# Reading the interface of a minibinder for a Rhodococcus protein

The target, a DUF4254 domain-containing protein from Rhodococcus (possibly one domain of it): MNTNSTALDDQVRAVHQLVRTQLQILEIRYEHSTHPRAKRHIEADIRHVSERCDALERILDSRTSSATVSSSRAARLSDCIATIAASADRRSIVALEHVLAGQLTDRIRTLESLAITVGDRPLQQWARGLHSVGAA

The starting design, an 83-residue minibinder: DEKEDYLKLFELLIKKIKKYLKENPENKELNEKEMKSIDKIKEKRDKKKKKGNLSKETVISLISYLLEAFLEGKIEFEEEDDE

Modelled complex:
Amino acid sequence: MNTNSTALDDQVRAVHQLVRTQLQILEIRYEHSTHPRAKRHIEADIRHVSERCDALERILDSRTSSATVSSSRAARLSDCIATIAASADRRSIVALEHVLAGQLTDRIRTLESLAITVGDRPLQQWARGLHSVGAA
Amino acid sequence: DEKEDYLKLFELLIKKIKKYLKENPENKELNEKEMKSIDKIKEKRDKKKKKGNLSKETVISLISYLLEAFLEGKIEFEEEDDE
Repeated sequence: MNTNSTALDDQVRAVHQLVRTQLQILEIRYEHSTHPRAKRHIEADIRHVSERCDALERILDSRTSSATVSSSRAARLSDCIATIAASADRRSIVALEHVLAGQLTDRIRTLESLAITVGDRPLQQWARGLHSVGAA
Repeated sequence: DEKEDYLKLFELLIKKIKKYLKENPENKELNEKEMKSIDKIKEKRDKKKKKGNLSKETVISLISYLLEAFLEGKIEFEEEDDE
């Protein structure tokens, strides 16, 4: 049914928006960090999230021709978050990152479930791979 | 402490969302409903605080709910029974 396929594409776009927002916040945390060990951890996170962002962009390119970052109220999350990150103290930024990570985890589980429902095995396996450490 | 960090984040997020809604009136009816929903979320935080039931996890839940609503394109809050 087209409704499930549309919901799947919408979920991919939502996950992509969250991942881009995560990357923006991580880059701000990296710039603000002065401790070498913390910087190395943030760098590893940036690499991981960047790879996830790149994969999502390739997935979106293969599914629709109109994949864009903005044009909906959902894109406003990123704008609001960036404004907060630019002006908030470091501990508030870390708290925000924690909340967004939880949302991303939930959205990836929903994405996997929808991919199963519509029979999109490549997307199902991609989403499941993101959970492999926690799912084992 | 961590709860204070999440409380600061909650206040910042509420403030920025309200400012965004006031400055972007593309749908005044929806924005008005969203402002009322934000007020209900603040009221739930305040009620829990007065009862001594405002945990870090409760604040995280409220923040998560607000952010998720933005991803879905509108903020709508229906108060559930206290647990």

The site is mostly helical. The target offers hydrophobic side chains, including L18, L77, I81, I84, L96 and V99, alongside polar and charged ones such as R73, R76, D89, Q103 and R107. All structures and outcomes here come from computation, and none has been measured.

Each mutant is made from the best design so far and compared with it. Its edits carry forward only if it is favored. Edited residues always belong to the binder, and the partners they touch belong to the target.

## The hydrophobic surface and its charged edges

Problem 1. Binder Y6, in helix 1, rests against A95, H98 and V99, while L67, in helix 3, meets I81 and Q103. What does Y6→N/L67→K do?

Solution. The pair is predicted to be very harmful, and the mutant cannot be placed reliably on the target. Losing an aromatic ring and bringing a charge to a largely hydrophobic surface could each be responsible.

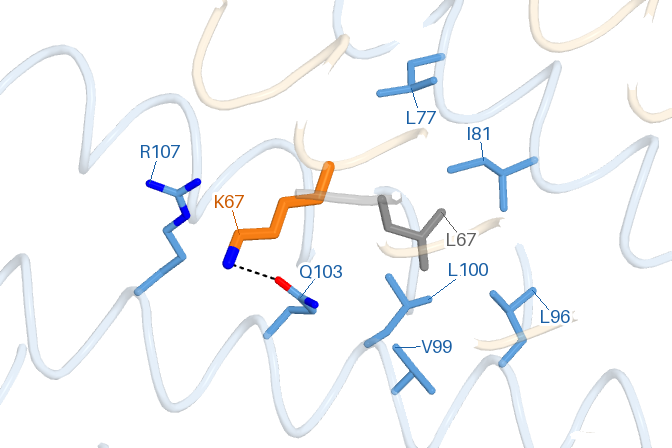
L67→K near target I81, V99 and Q103, with the old side chain gray, the new one orange and target residues blue. Here and below, any dashes link polar atoms that lie close in one sampled model; some don't hold up in repeat predictions, and the text doesn't count them.

Problem 2. Binder E2 has no stable partner, and K8 forms a salt bridge with D89. How does E2→Y/K8→R fare?

Solution. The calculation is indifferent. Y2 lies against R91, and R8 keeps the bridge to D89, which suggests that either positive side chain can serve there.

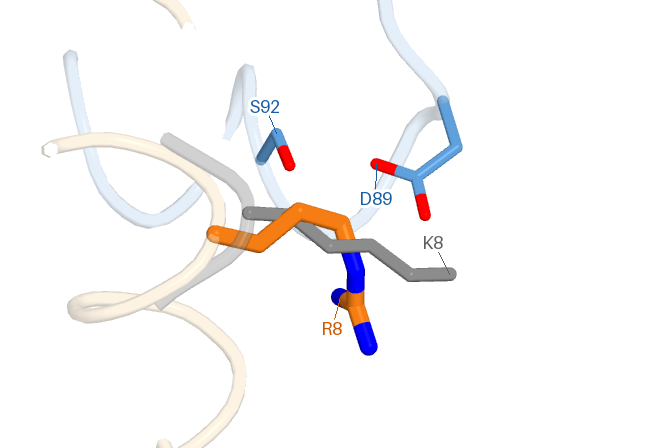
K8→R beside target D89 and S92.

Problem 3. Binder E34, in helix 2, pairs with the charge of R73, while D82 makes no lasting contact. What follows from E34→V/D82→E?

Solution. These edits are predicted to be harmless, without being a gain. V34 only grazes R76, and E82 stays free. Binder L30 and F70 now touch R76, perhaps offsetting the lost salt bridge.

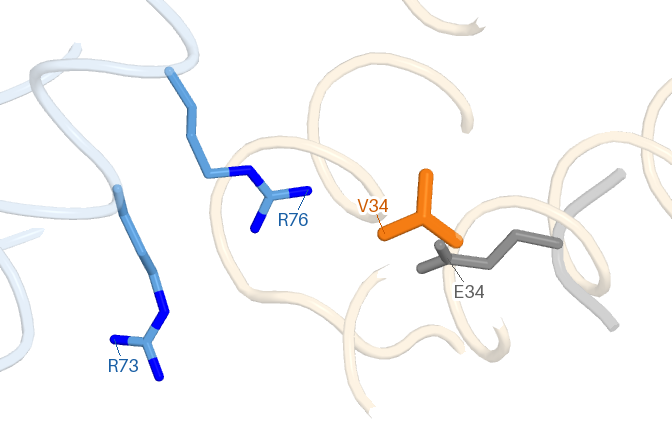
E34→V with target R73 and R76.

Problem 4. Binder L67 sits against I81 and Q103, and E2 is unengaged. What is the effect of E2→Y/L67→H?

Solution. This mutant is disfavored by the calculation. H67 hydrogen-bonds to Q103 but loses I81, and Y2 finds no steady partner. Since E2→Y is tolerated in mutant 2, the likelier cost is a polar ring in place of leucine.

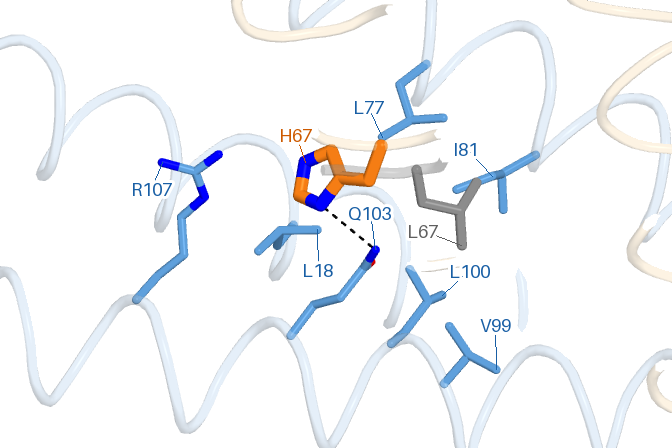
L67→H among target I81, V99 and Q103.

Problem 5. L67→Y/K74→Q replaces the same leucine, next to I81 and Q103, and a loop lysine with no regular partner. How does it compare?

Solution. The edits are predicted to be harmful. Y67 reaches L18, L77, L100 and Q103, while Q74 stays free. However, position 67 loses I81 and binder L71 loses L18, so the larger ring may gain its contacts at the expense of a better fit.

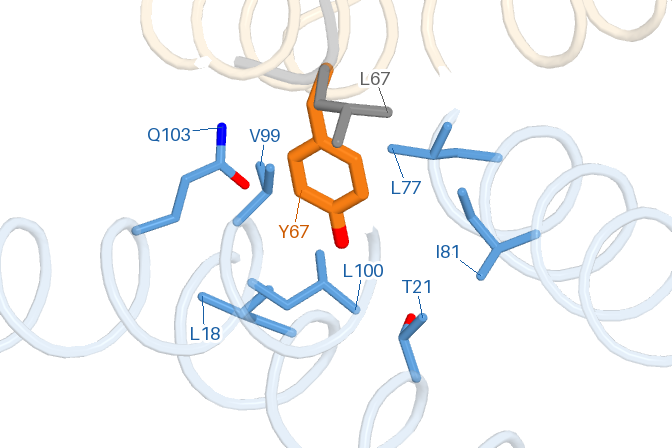
L67→Y with target L18, L77, L100 and Q103.

Problem 6. Binder D5 lies against R91, and F70 against L77. What happens with D5→R/F70→W?

Solution. The calculation strongly disfavors the pair and finds no dependable bound arrangement. R5 might be repelled by R91, or tryptophan might be too bulky beside L77. This mutant cannot separate the two.

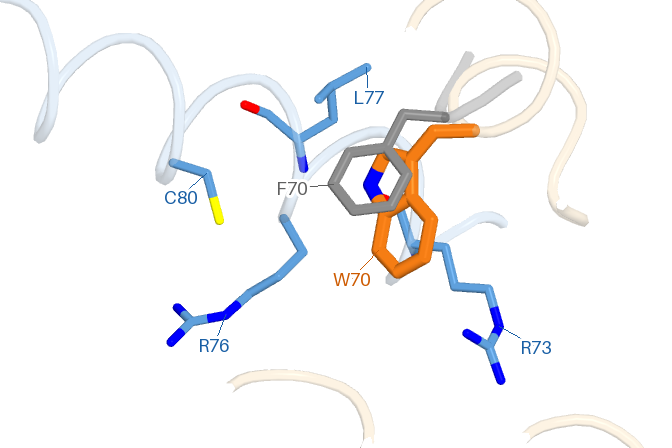
F70→W near target R73, R76, L77 and C80.

## Helix 1 and the neighboring contacts

Problem 7. Binder Y20 hydrogen-bonds to R76 and leans on R76 and C80, while E34 bridges to R73. What does Y20→W/E34→V bring?

Solution. The predicted result is neutral. W20 still covers R76 and C80 without the hydrogen bond, and V34 has no stable contact. These polar interactions seem dispensable here, although opposing effects could be cancelling.

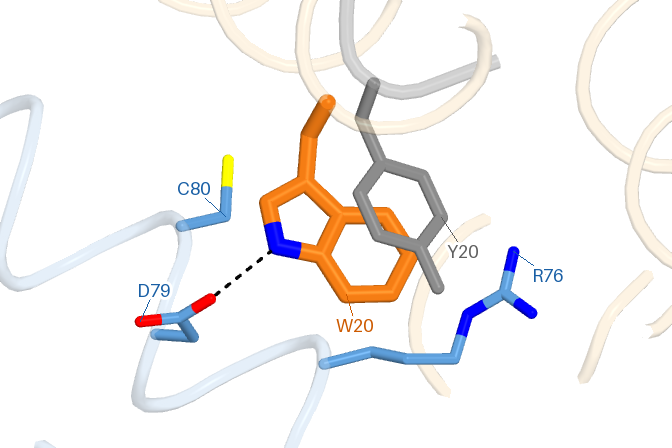
Y20→W beside target R76, D79 and C80.

Problem 8. Binder Y6 covers A95, H98 and V99, and L9 covers A95 and L96. How does Y6→L/L9→R turn out?

Solution. A large harmful effect is predicted, with no trustworthy model of the complex. A plausible cause is the cost of burying arginine's charge against A95 and L96, though losing the tyrosine ring may also matter.

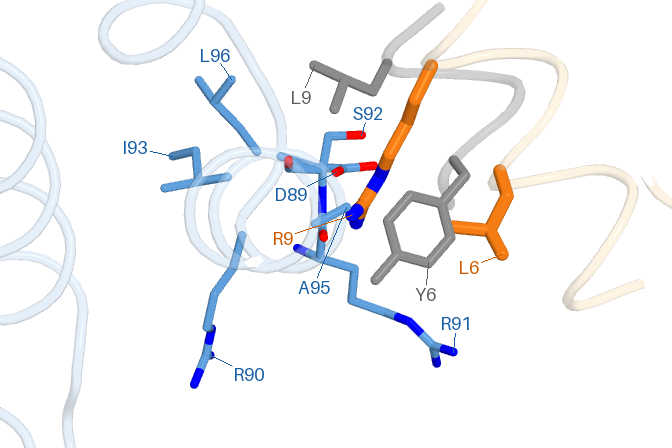
Y6→L/L9→R laid onto the earlier design's pose, near target S92, A95 and L96.

Problem 9. Binder D5 touches R91, whereas K74 has no consistent contact. What is expected of D5→S/K74→D?

Solution. The mutant is disfavored. S5 still touches R91, D74 remains free, and binder E68 gains a salt bridge to R107, so the contacts do not explain the result.

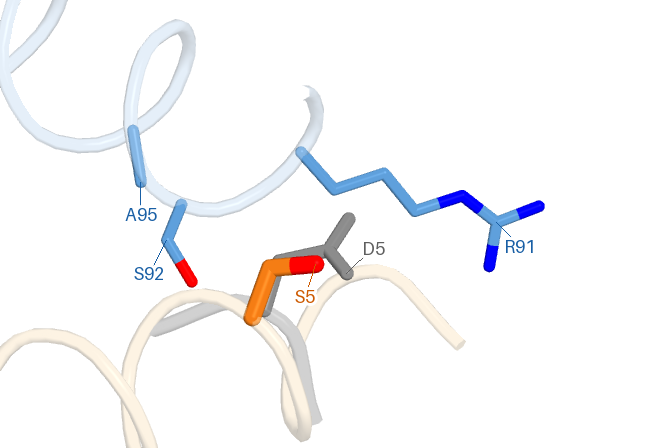
D5→S with target R91, S92 and A95.

Problem 10. In binder helix 3, I60 just brushes H98 and V99, as E68 does Q103 and R107. Does I60→V/E68→D matter?

Solution. Shortening both is predicted to be harmless but brings no advantage. V60 skims V99, and D68 makes a salt bridge with R107. Losses elsewhere, including binder N31's hydrogen bond to R73, may balance that gain.

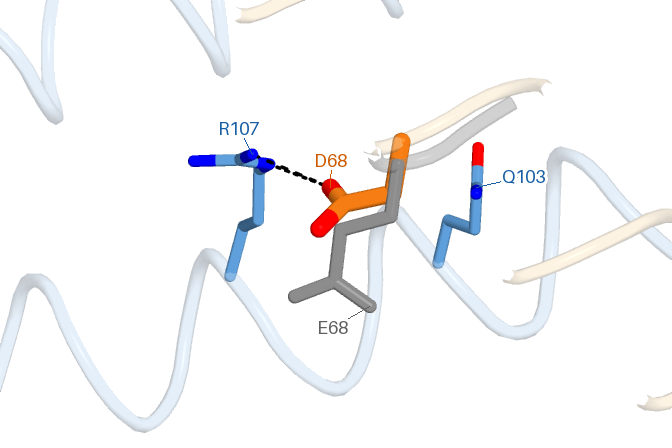
E68→D near target Q103 and R107.

Problem 11. Binder L12 and L13 both press against I84. How does L12→V/L13→V perform?

Solution. The calculation disfavors it. V12 keeps its contact with I84, but V13 hardly reaches it. Valine is shorter than leucine and less suited to a helix, and either property could contribute.

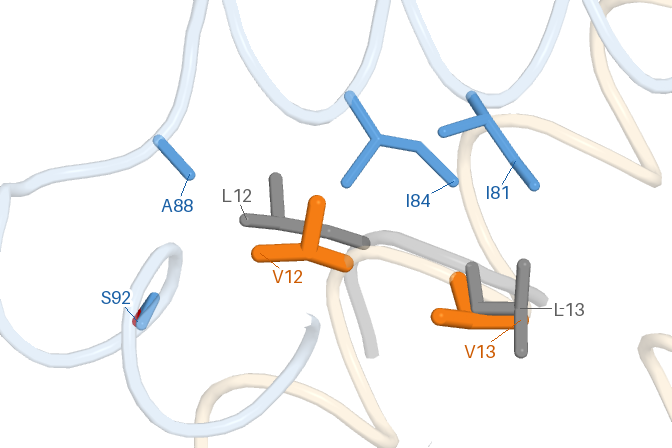
L12→V/L13→V with target I81, I84 and A88.

## Around target L77 and L18

Problem 12. Binder Y20 lies on R76 and C80, with a hydrogen bond to R76, and E78 has no fixed partner. What comes of Y20→W/E78→Q?

Solution. The pair is predicted to be helpful and becomes the best design so far. W20 spreads across R73, R76, L77 and C80, while Q78 stays free. Broader packing is a plausible reason, but the same tryptophan brings neither this reach nor a gain in mutant 7. Keeping binder E34 or adding Q78 may therefore matter too.

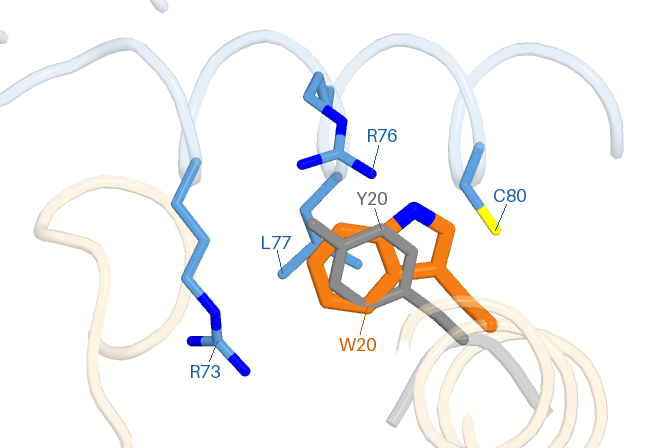
Y20→W against target R73, R76, L77 and C80.

Problem 13. In this new background, binder L9 meets A95 and L96, and L67 meets I81 and V99. What does L9→A/L67→Y do?

Solution. It is strongly disfavored by the calculation. A9 gives up both partners and merely grazes S92. Y67 touches L18, L77, I81, L100 and Q103, but binder L71 loses Q17 and L18. A gap at position 9 probably adds to the disturbance seen with tyrosine in mutant 5.

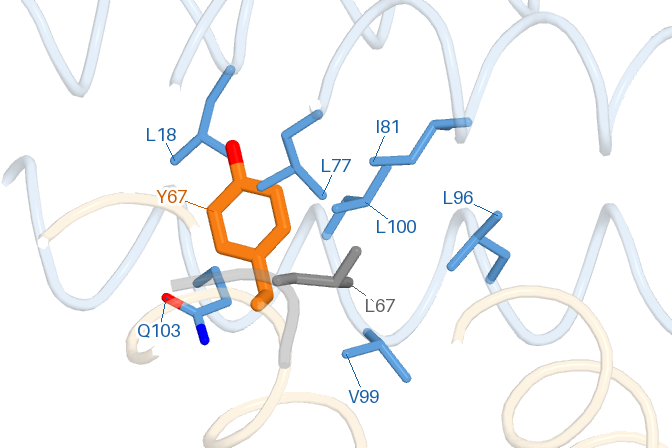
L67→Y among target L18, L77, I81, L100 and Q103.

Problem 14. Binder D1 lightly contacts R91, and W20 spans R73, R76, L77 and C80. How does D1→S/W20→F compare?

Solution. The calculation favors it, and both edits carry forward. S1 remains marginal, while F20 keeps all of tryptophan's partners. The smaller ring may fit the same surface more comfortably, though its effect is not isolated from that of S1.

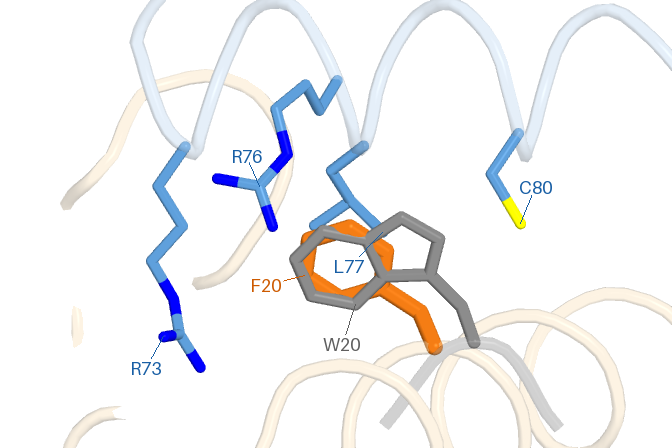
W20→F with target R73, R76, L77 and C80.

Problem 15. Binder S1 scarcely reaches R91, and E68 now forms a salt bridge with R107. What is the result of S1→F/E68→A?

Solution. Together they are predicted to be harmful. F1 settles on V94 and H98, but A68 has no lasting contact. New packing at a probably mobile chain end may be a poor exchange for the salt bridge.

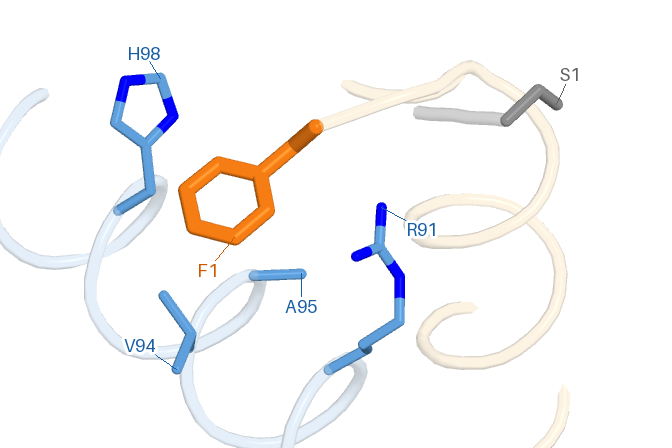
S1→F near target V94 and H98, with the old binder laid onto the new pose.

Problem 16. Binder F20 covers R73, R76, L77 and C80, and I63 rests on V99. What about F20→W/I63→T?

Solution. This combination is disfavored. Both new residues keep the old partners, but binder N24 loses a hydrogen bond to R76. The result fits a preference for phenylalanine, as in mutant 14, although polar threonine beside V99 could equally be the cost.

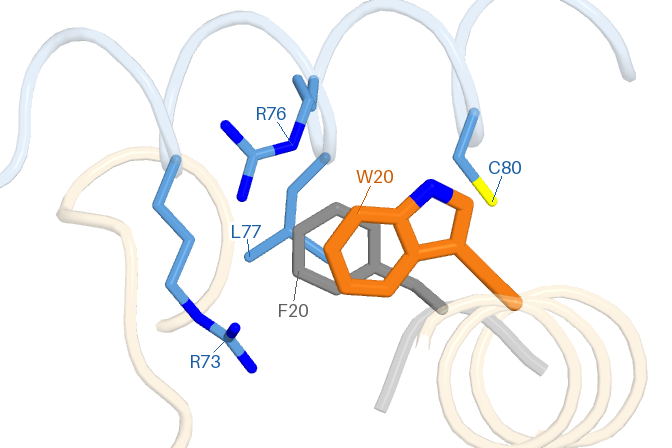
F20→W beside target R73, R76, L77 and C80.

Problem 17. Binder E72 touches L18, hydrogen-bonds to Q103 and bridges to R107, while F20 still covers R73, R76, L77 and C80. How does F20→R/E72→I fare?

Solution. The edits are predicted to be harmful. R20 gains a salt bridge to D79 and keeps R76 and C80, but leaves R73 and L77. I72 touches only A14. The new charge pair apparently cannot make up for the lost ring, the lost glutamate contacts, or both.

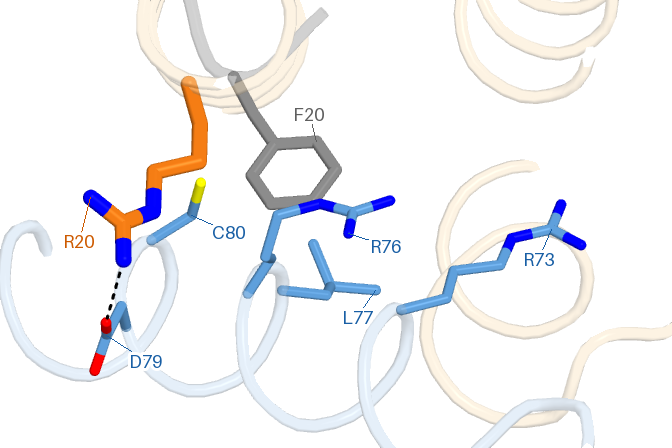
F20→R with target R76, D79 and C80.

Problem 18. Binder E34 bridges to R73, and L71 now lies against Q17, T21 and S78. What follows from E34→D/L71→I?

Solution. This mutant is favored by the calculation and becomes the best design so far. D34 keeps the bridge, and I71 moves onto A14 and L18. Binder F70 gains L18 and T21, and binder S64 hydrogen-bonds to Q103. Helix 3 may be seated better, but neither edit can be credited alone.

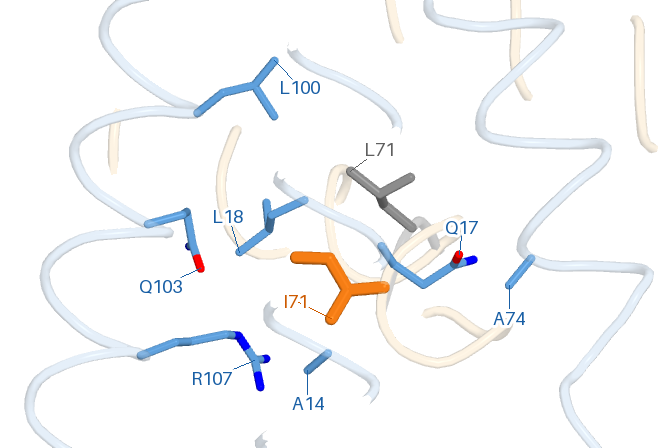
L71→I near target A14, Q17 and L18.

## The whole interface

Mutant 18 is the best overall and is strongly favored over the start by the calculation. It carries D1→S/Y20→F/E34→D/L71→I/E78→Q.

The final sequence: SEKEDYLKLFELLIKKIKKFLKENPENKELNEKDMKSIDKIKEKRDKKKKKGNLSKETVISLISYLLEAFIEGKIEFQEEDDE

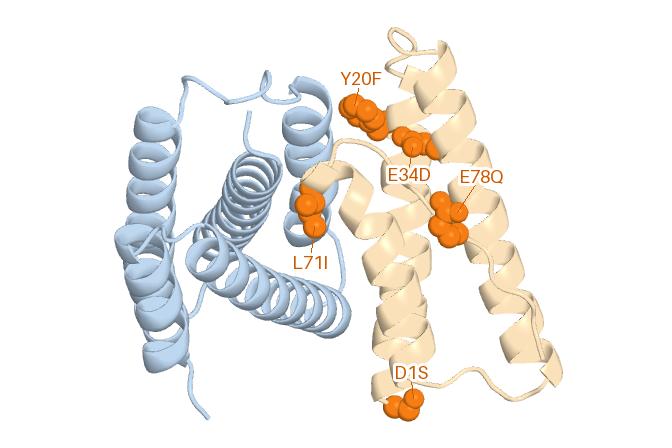
The final complex, with the target pale blue, the binder pale orange and side chains that differ from the start as orange spheres.

The predictions favor a hydrophobic face built from binder helices 1 and 3. On helix 1, Y6 and L9 cover target A95, L96 and V99, and L13 reaches target I81 and I84. Position 20 suits an aromatic ring over target R73, R76, L77 and C80, with phenylalanine in the best designs. On helix 3, I63 and L67 meet target V99, while F70 and I71 cover the surface around target L18.

Around that face, the favored designs keep complementary charges: a positive residue at binder position 8 for target D89, and acids at 68 and 72 for target R107. An acid at 34 pairs with target R73, although the starting design tolerates its loss.

Because the edits come in pairs, the warnings are inferences. The predictions argue against putting charged or small polar residues into the hydrophobic face, shortening the helix 1 leucines, enlarging positions 67 and 70, and removing the acids near target R107. Every mutant that replaces L67 is disfavored, even when the new side chain reaches more of the target, so fit appears to matter more than reach.